Biochemist: The target is N-(5'-phosphoribosyl)anthranilate isomerase from a Gemmatimonadota bacterium: MLIKICCIQSEGEVEMALAAGATHPGLVASTPSGPGPIPDERIASLVRVLPAHATPVLLTSRTHPEQIIQHVRSTGARAVQIVQEVPVAVRNAVRGALPGVDILQVVHIIGPESLEEARRASVASDYVLLDSGRPSATTRELGGTGHTHDWAVSARIVSEVQVPVFLAGGLKPEKVGEAVRAVGPAGVALGES

The starting design is a 63-residue minibinder: MKYKDLTEEDKSLVASYLALLIFKERDPEGFKKGEKIFREQLKKNPESKKRIEKYLKSVKFLF

Backbone model:
């Protein structure tokens, strides 16, 4: 199983993550809000001390291909997580400019329509990453079982797309084992709550 | 016990506990609650509990 640990901020945190089997340390670039952002210079310094078998993942909110390309180059990350939906042409441009850098395209699971978004997201991506813990107006209130439908959609995505899938979105100890069993993902993504 | 000897579900549960440990200093109350829940999850599957606890002892450098 691939293990991504997001919101890493220090060498000590990287060391703990790798020692416990993490494969993909997540490094969050500056964002308007949210946990774990660090300056690009700090990201670059963490990447330089990582062993070759680790895959540091830059999380970027940039959507323009030249901005994404420059962001990866300036940090030296070995993968990029594109947080927002972008056209396939953007991922094609990034892939063309950055051979050997993995592309993780985020899909926010909001209901059955997310399956078609995941199909699009899988094109020109090395991975799809499913954020199944994000509430939305289209998820509808599910009578106290509000996350069960997200796992069914996520499991369909895993079976239908041609790339490995990370399952993310508030995977806590009480649910992570059941989620992995229900969805069958290639990996899990965990982070600061 | 080596990481490769864990089941995929074991690995996911270990990873969830690891996230709590990594962020303990930034969120000590979240760690306290999450550790309790992690221990309760281990009780539900004695064979998983045995594997995970043996693995965590083998990589114990945190205290």
């Amino acid at each position: 199983m691939l293990i991504k640990i997001c919101c890493i901020q220090s060498e000590g945190e990287v060391e703990m993550a790798l020692a416990a089997g993490a494969t993909h340390p997540g490094l969050v670039a500056s964002t308007p809000s949210g946990p774990g952002p660090i300056p690009d210079e700090r990201i670059a310094s963490l990447v330089r001390v990582l062993p070759a078998h680790a895959t540091p993942v830059l999380l970027t909110s940039r959507t323009h291909p030249e901005q994404i390309i420059q962001h990866v180059r300036s940090t030296g990350a070995r993968a990029v997580q594109i947080v927002q939906e972008v056209p396939v042409a953007v991922r094609n441009a990034v892939r063309g400019a950055l051979p050997g850098v993995d592309i993780l395209q985020v899909v926010h699971i909001i209901g059955p329509e997310s399956l078609e978004e995941a199909r699009r997201a899988s094109v020109a991506s090395d991975y799809v990453l499913l954020d199944s813990g994000r509430p939305s107006a289209t998820t509808r209130e599910l009578g106290g079982t509000g996350h069960t439908h997200d796992w069914a959609v996520s499991a369909r995505i895993v079976s239908e797309v041609q790339v490995p899938v990370f399952l993310a979105g508030g995977l806590k100890p009480e649910k992570v084992g059941e989620a992995v069993r229900a969805v069958g993902p290639a990996g899990v993504a965990l982070g600061e709550s | 016990m080596k990481y490769k000897d864990l089941t995929e579900e074991d690995k996911s549960l270990v990873a969830s506990y690891l996230a709590l440990l990594i962020f303990k200093e930034r969120d000590p109350e979240g760690f306290k609650k999450g550790e309790k829940i992690f221990r309760e999850q281990l009780k539900k599957n004695p064979e998983s509990k045995k594997r995970i606890e043996k693995y965590l002892k083998s990589v114990k450098f945190l205290f």

Where do they meet?

Structural biologist: Binder helix 1 lies across a largely nonpolar target patch including Ile3, Ile5, Met16, Ala20 and Pro173, flanked by the charged Glu13 and Arg181. Helix 2 touches target Pro173 and Glu174. All structures and binding outcomes here are predictions, with no measurements behind them.

Biochemist: Binder Phe38, in helix 2, rests on target Pro173. What happens to affinity with Phe38Arg?

Structural biologist: Predicted affinity falls, so the starting design remains the parent, the best design so far. No reliable pose emerges; a charged side chain probably replaces ring-on-proline packing poorly.

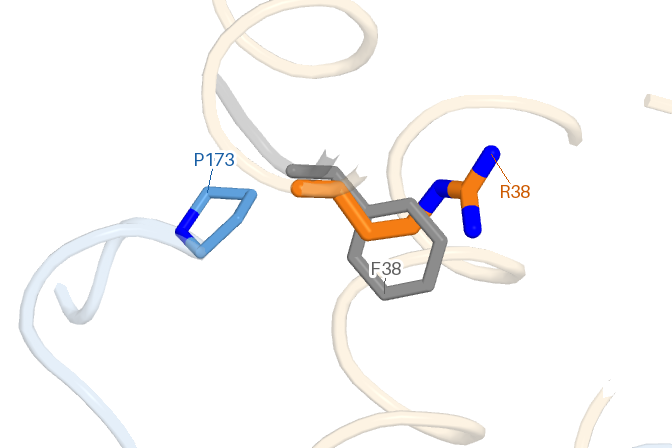
Phe38Arg near target Pro173, with the old side chain gray, the new orange and target residues blue. Throughout, dashed lines are the polar contacts of just the one model drawn; some don't hold up in repeat predictions, and the text doesn't count them.

Biochemist: Binder Leu18, in helix 1, touches target Ile5, Ala17 and Ala20. Should we expect Leu18Ala to improve things?

Structural biologist: Yes, a large improvement is expected, and this becomes the parent. The alanine only grazes target Ile5, Met16 and Ala20, but binder Val14 gains target Ala20, and binder Ala15 and Ala19 reach target Leu190. Less bulk probably lets the helix settle closer.

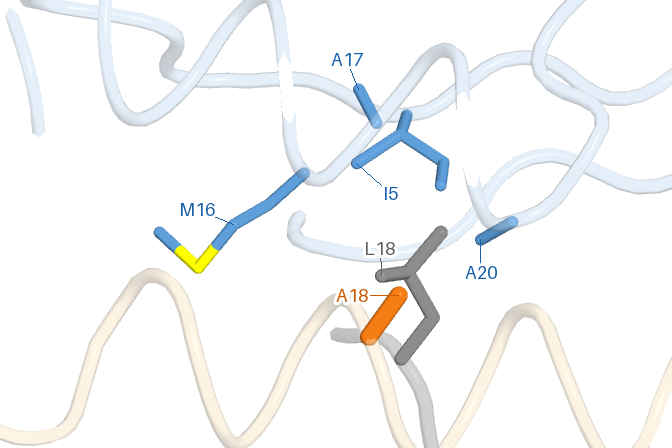
Leu18Ala with target Ile5, Met16, Ala17 and Ala20.

Biochemist: In helix 1, Glu9 forms a salt bridge with target Arg181, and Lys11 brushes target Met1 and Ile3. True or false: Glu9Asn/Lys11Leu binds less well than the parent.

Structural biologist: True, far less well in the prediction, with no dependable pose. Losing the salt bridge may explain it, but neither change is isolated.

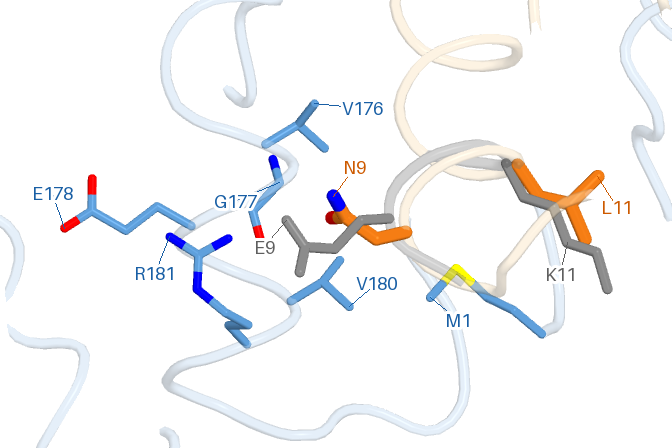
Glu9Asn/Lys11Leu overlaid on the parent's pose, near target Met1 and Arg181.

Biochemist: Gln41, in helix 2, lies against target Glu174. So if I introduce Gln41Asn, does binding go down?

Structural biologist: No, predicted binding holds steady, and the parent stays. Asparagine keeps that contact and hydrogen-bonds to the backbone of target Pro173, but binder Leu13 loses that proline, perhaps offsetting the gain.

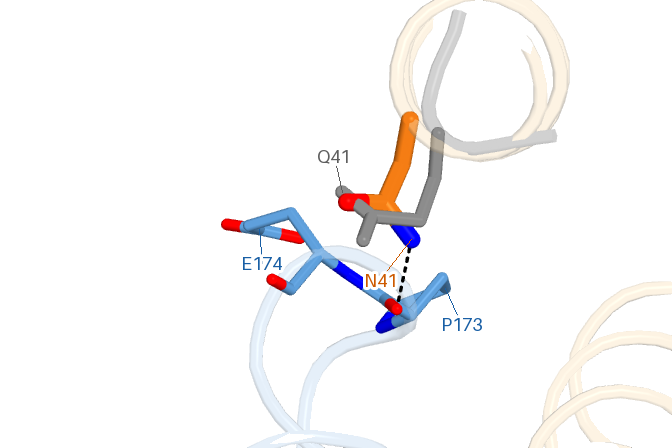
Gln41Asn with target Pro173 and Glu174.

Biochemist: Leu13, in helix 1, covers target Pro173 and Val176. What does Leu13Met do to affinity?

Structural biologist: It leaves computed affinity about the same and isn't kept. Methionine, similarly sized and nonpolar, covers the same pair.

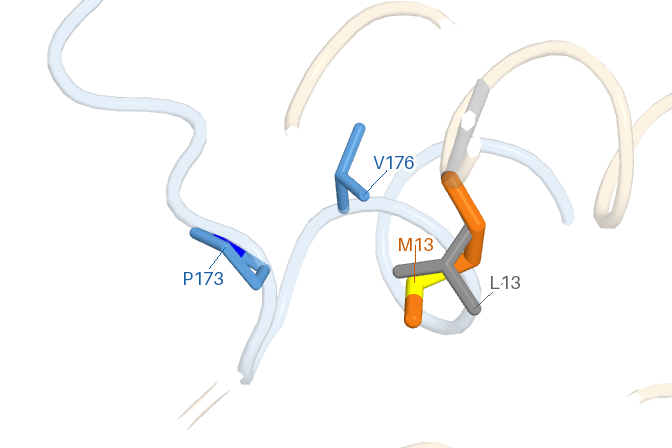
Leu13Met with target Pro173 and Val176.

Biochemist: Ile22, in helix 1, sits against target Glu13 and Met16. What happens with Ile22Thr?

Structural biologist: Predicted affinity falls sharply, and the pose becomes uncertain. Threonine is probably too small and polar to cover that methionine.

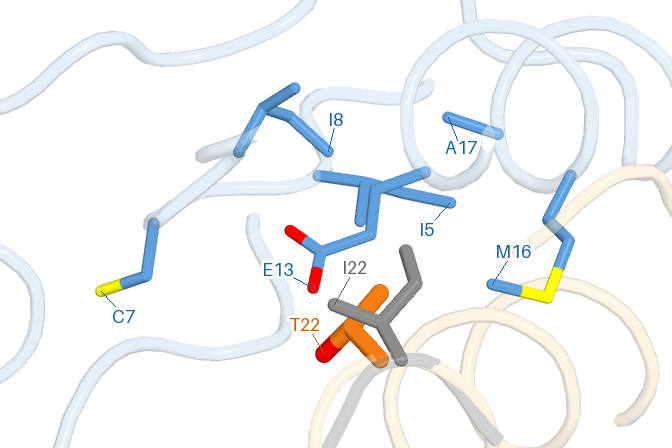
Ile22Thr overlaid on the parent's pose, near target Glu13, Met16 and Ala17.

Biochemist: Glu8, in helix 1, hydrogen-bonds to the backbone of target Met1, while binder Glu9 meets target Gly177 and Arg181. Should Glu8Leu/Glu9Asn improve the binder?

Structural biologist: No, expect a steep decline. The candidate docks differently, with its leucine on target Glu192 and its asparagine skimming target Glu13. Removing both polar anchors may unseat this end of the helix.

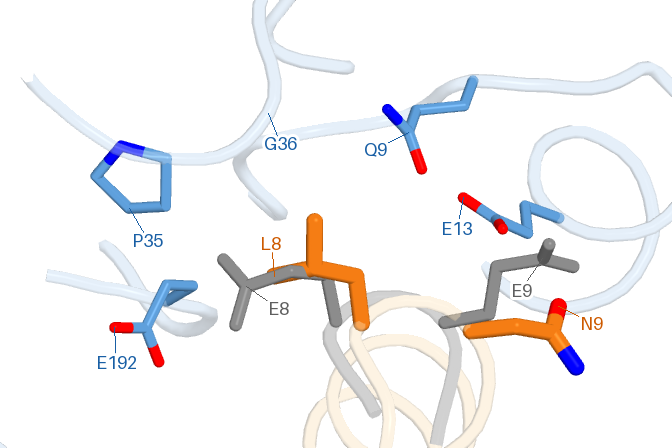
Glu8Leu/Glu9Asn near target Glu13 and Glu192, with the parent overlaid on the new pose.

Biochemist: Binder Ala18 lightly touches target Ile5, Met16 and Ala20. True or false: Ala18Asn weakens binding.

Structural biologist: True, predicted binding is much weaker, without a trustworthy pose. Since alanine also beats leucine, this spot seems to need something small, and an amide probably suits its nonpolar surroundings badly.

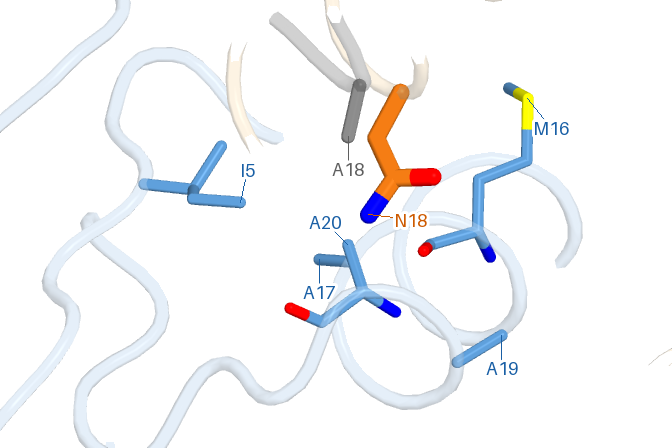
Ala18Asn overlaid on the parent's pose, near target Ile5, Met16 and Ala20.

Biochemist: Binder Glu9 pairs with target Arg181, and Leu21, also in helix 1, grazes target Met16. If I introduce Glu9Ala/Leu21Ile, does binding go down?

Structural biologist: Yes, it is predicted to drop greatly. Ile21 still grazes the methionine, but Ala9 has no lasting partner, and binder Ala15 and Ala19 leave target Leu190. The lost salt bridge is again a suspect, though not isolated.

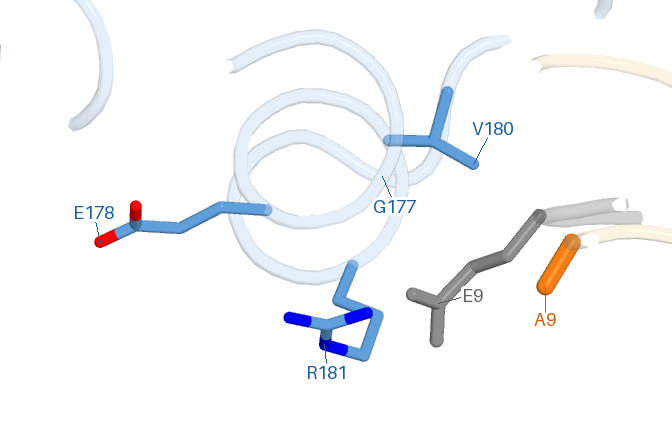
Glu9Ala with target Gly177 and Arg181.

Biochemist: Phe31 in helix 2 and Lys54 in helix 3 make no persistent target contact. What does Phe31Tyr/Lys54Arg do?

Structural biologist: It leaves modelled affinity essentially alone, so the parent stays. Both changes are conservative, and neither new side chain engages the target.

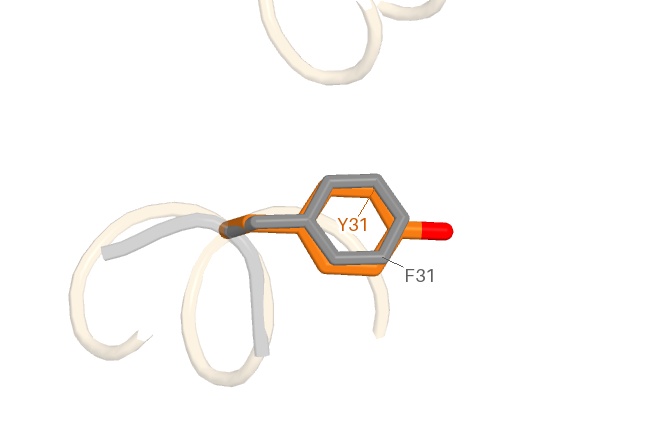
Phe31Tyr, with no target residue close enough to draw.

Biochemist: In helix 1, Ser12 touches target Val176, and Ala15 touches target Ile3 and Leu190. What happens with Ser12Trp/Ala15Ser?

Structural biologist: Predicted affinity falls. Tryptophan spreads over target Met1, Val176, Gly177 and Val180, and serine hydrogen-bonds to the backbone of target Ala20 but leaves Leu190. Binder Glu8 also loses target Met1, so the new contacts may displace more useful ones.

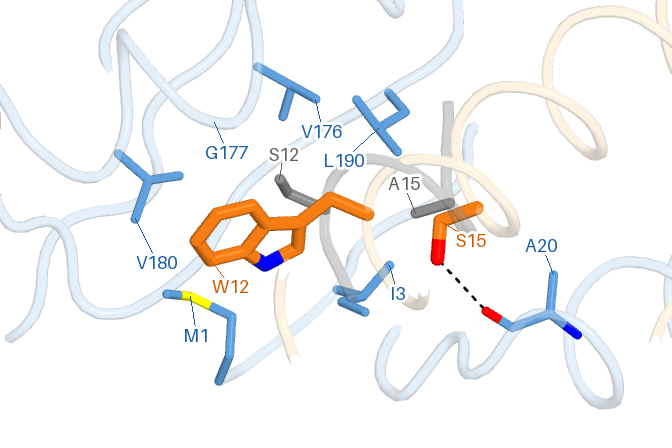
Ser12Trp/Ala15Ser with target Met1, Ile3, Ala20 and Val176.

Biochemist: Binder Glu8 holds the backbone of target Met1, and Val59, in helix 3, just reaches target Ala19. Should Glu8Phe/Val59Met help?

Structural biologist: No, expect a large decline. Phenylalanine lies on target Met1 and Val180, and methionine on target Ala19. The added packing may not repay the loss of an acidic side chain at position 8, though either change could be responsible.

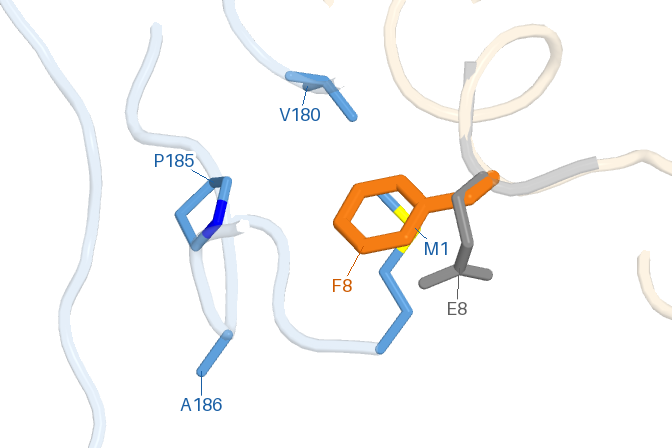
Glu8Phe with target Met1 and Val180.

Biochemist: Binder Leu13 covers target Pro173 and Val176, and binder Val59 skims target Ala19. True or false: Leu13Ala/Val59Pro binds less well.

Structural biologist: True, as predicted. Neither new residue keeps a stable contact, and binder Glu8 loses target Met1. Alanine probably lacks the reach of leucine or methionine, and proline may disturb helix 3.

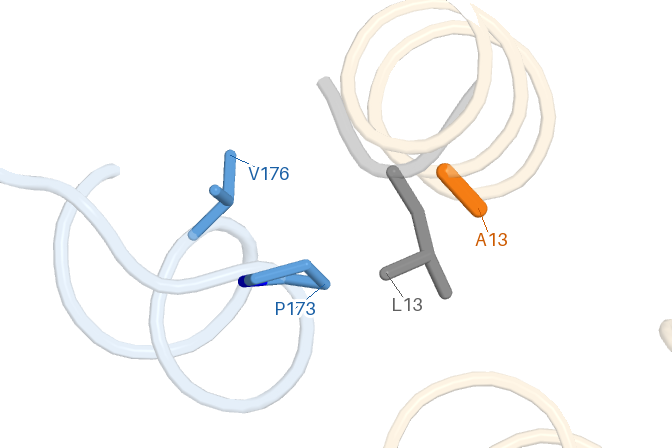
Leu13Ala with target Pro173 and Val176.

Biochemist: Binder Ala19, in helix 1, touches target Leu190, and Phe61, in the terminal loop, covers target Met16, Ala19 and Ala20. With Ala19Val/Phe61Tyr, does binding go down?

Structural biologist: Yes, computed binding drops steeply, leaving no convincing pose. Branched valine may fit the helix poorly, or tyrosine's hydroxyl may be unwelcome on that nonpolar patch.

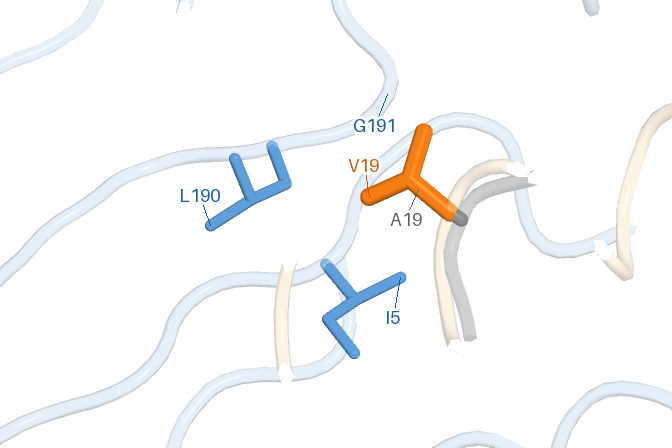
Ala19Val overlaid on the parent's pose, near target Ile5, Leu190 and Gly191.

Biochemist: Binder Glu8 hydrogen-bonds to target Met1, and binder Ala19 meets target Leu190. What does Glu8Asp/Ala19His do to affinity?

Structural biologist: It raises predicted affinity, and this candidate becomes the parent. Aspartate keeps the charge and touches target Met1 without the hydrogen bond. Histidine spans target Leu190 and Gly191, while binder Ser12 gains target Val188. The wider coverage may help, but neither change can take sole credit.

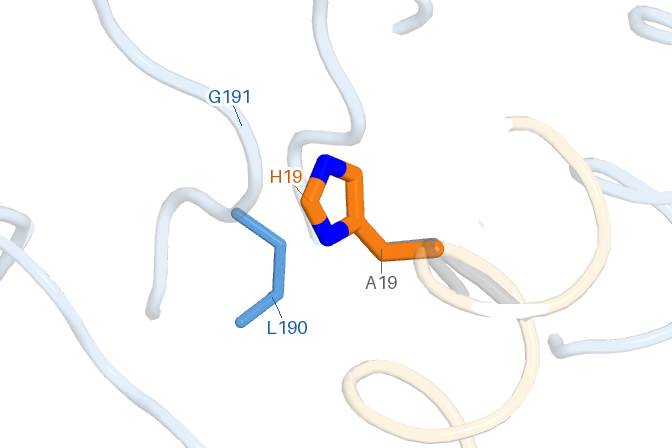
Ala19His with target Leu190 and Gly191.

Biochemist: Binder Gln41 still rests on target Glu174. What happens with Gln41Glu?

Structural biologist: Predicted affinity holds steady, and the parent stays. The contact persists despite the like charges; the contacts don't explain why that is tolerated.

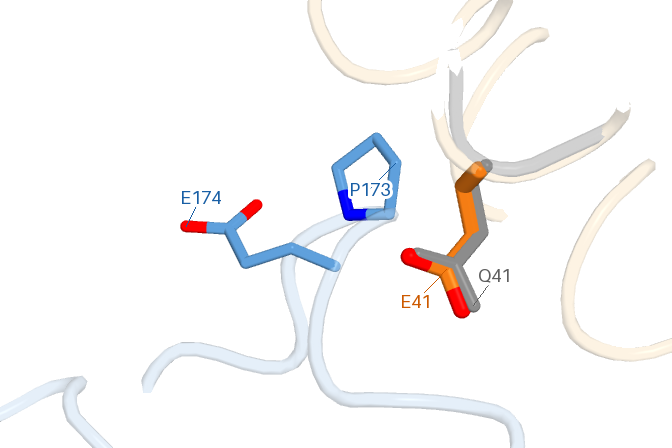
Gln41Glu with target Pro173 and Glu174.

Biochemist: Ile37, in helix 2, touches target Glu174, and binder Phe61 covers target Met16, Ala19 and Ala20. Should we expect improvement from Ile37Ala/Phe61Ile?

Structural biologist: Yes, improvement is expected, making this the parent. Alanine only brushes target Pro173 and Glu174, while isoleucine keeps the phenylalanine's partners. Smaller side chains may seat more easily, though the contacts give no clear reason.

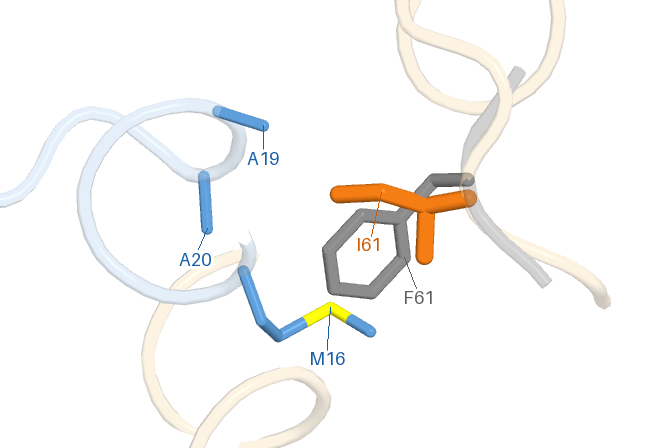
Phe61Ile with target Met16, Ala19 and Ala20.

Biochemist: Ser16, in helix 1, sits against target Pro173. True or false: Ser16Ala weakens binding.

Structural biologist: False; it is predicted to bind about as well, and isn't kept. Alanine retains the proline contact, suggesting the hydroxyl matters little.

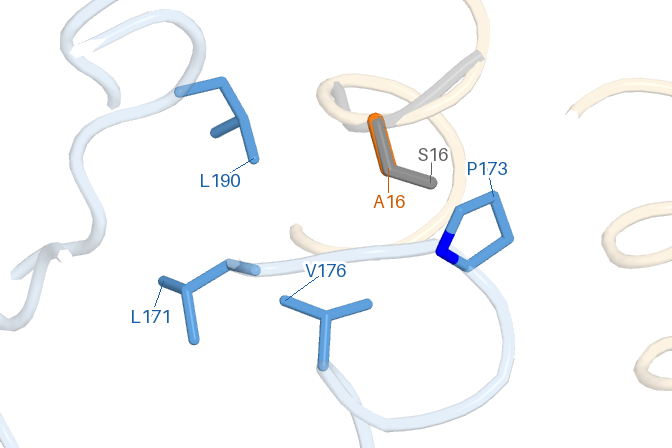
Ser16Ala with target Leu171, Pro173, Val176 and Leu190.

Biochemist: Which design is best overall?

Structural biologist: The one carrying Glu8Asp/Leu18Ala/Ala19His/Ile37Ala/Phe61Ile, with a confidently modelled interface and far better predicted binding than the start: MKYKDLTDEDKSLVASYAHLLIFKERDPEGFKKGEKAFREQLKKNPESKKRIEKYLKSVKILF

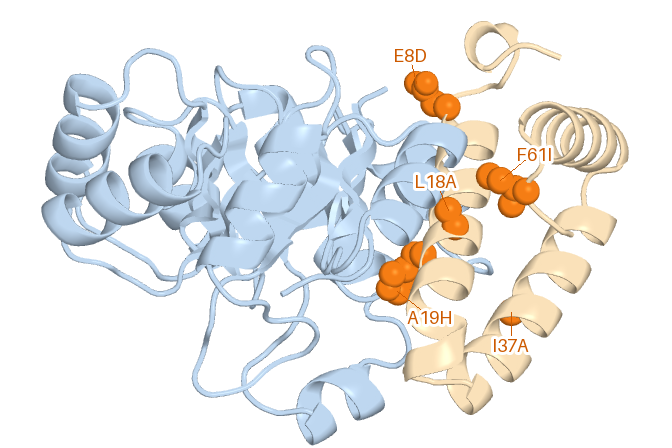
The final complex, target pale blue and binder pale orange, with side chains that differ from the start as orange spheres.

Biochemist: So what does this target want from a binder?

Structural biologist: The predictions favor a closely seated helix 1, with small, nonpolar alanine at binder position 18. They favor larger hydrophobic residues nearby: isoleucine at 22 against target Met16, leucine or methionine at 13, and phenylalanine at 38 on target Pro173. Paired changes, less conclusively, support acidic residues at 8 and 9 beside target Met1 and Arg181, histidine at 19 over target Leu190, and alanine at 37 with isoleucine at 61. Binder positions 16, 31, 41 and 54 tolerate conservative changes.

They disfavor bulk or polarity at binder position 18, polar replacements at 22 and 38, and combinations that remove the acid at 8 or 9 or crowd positions 12 and 15.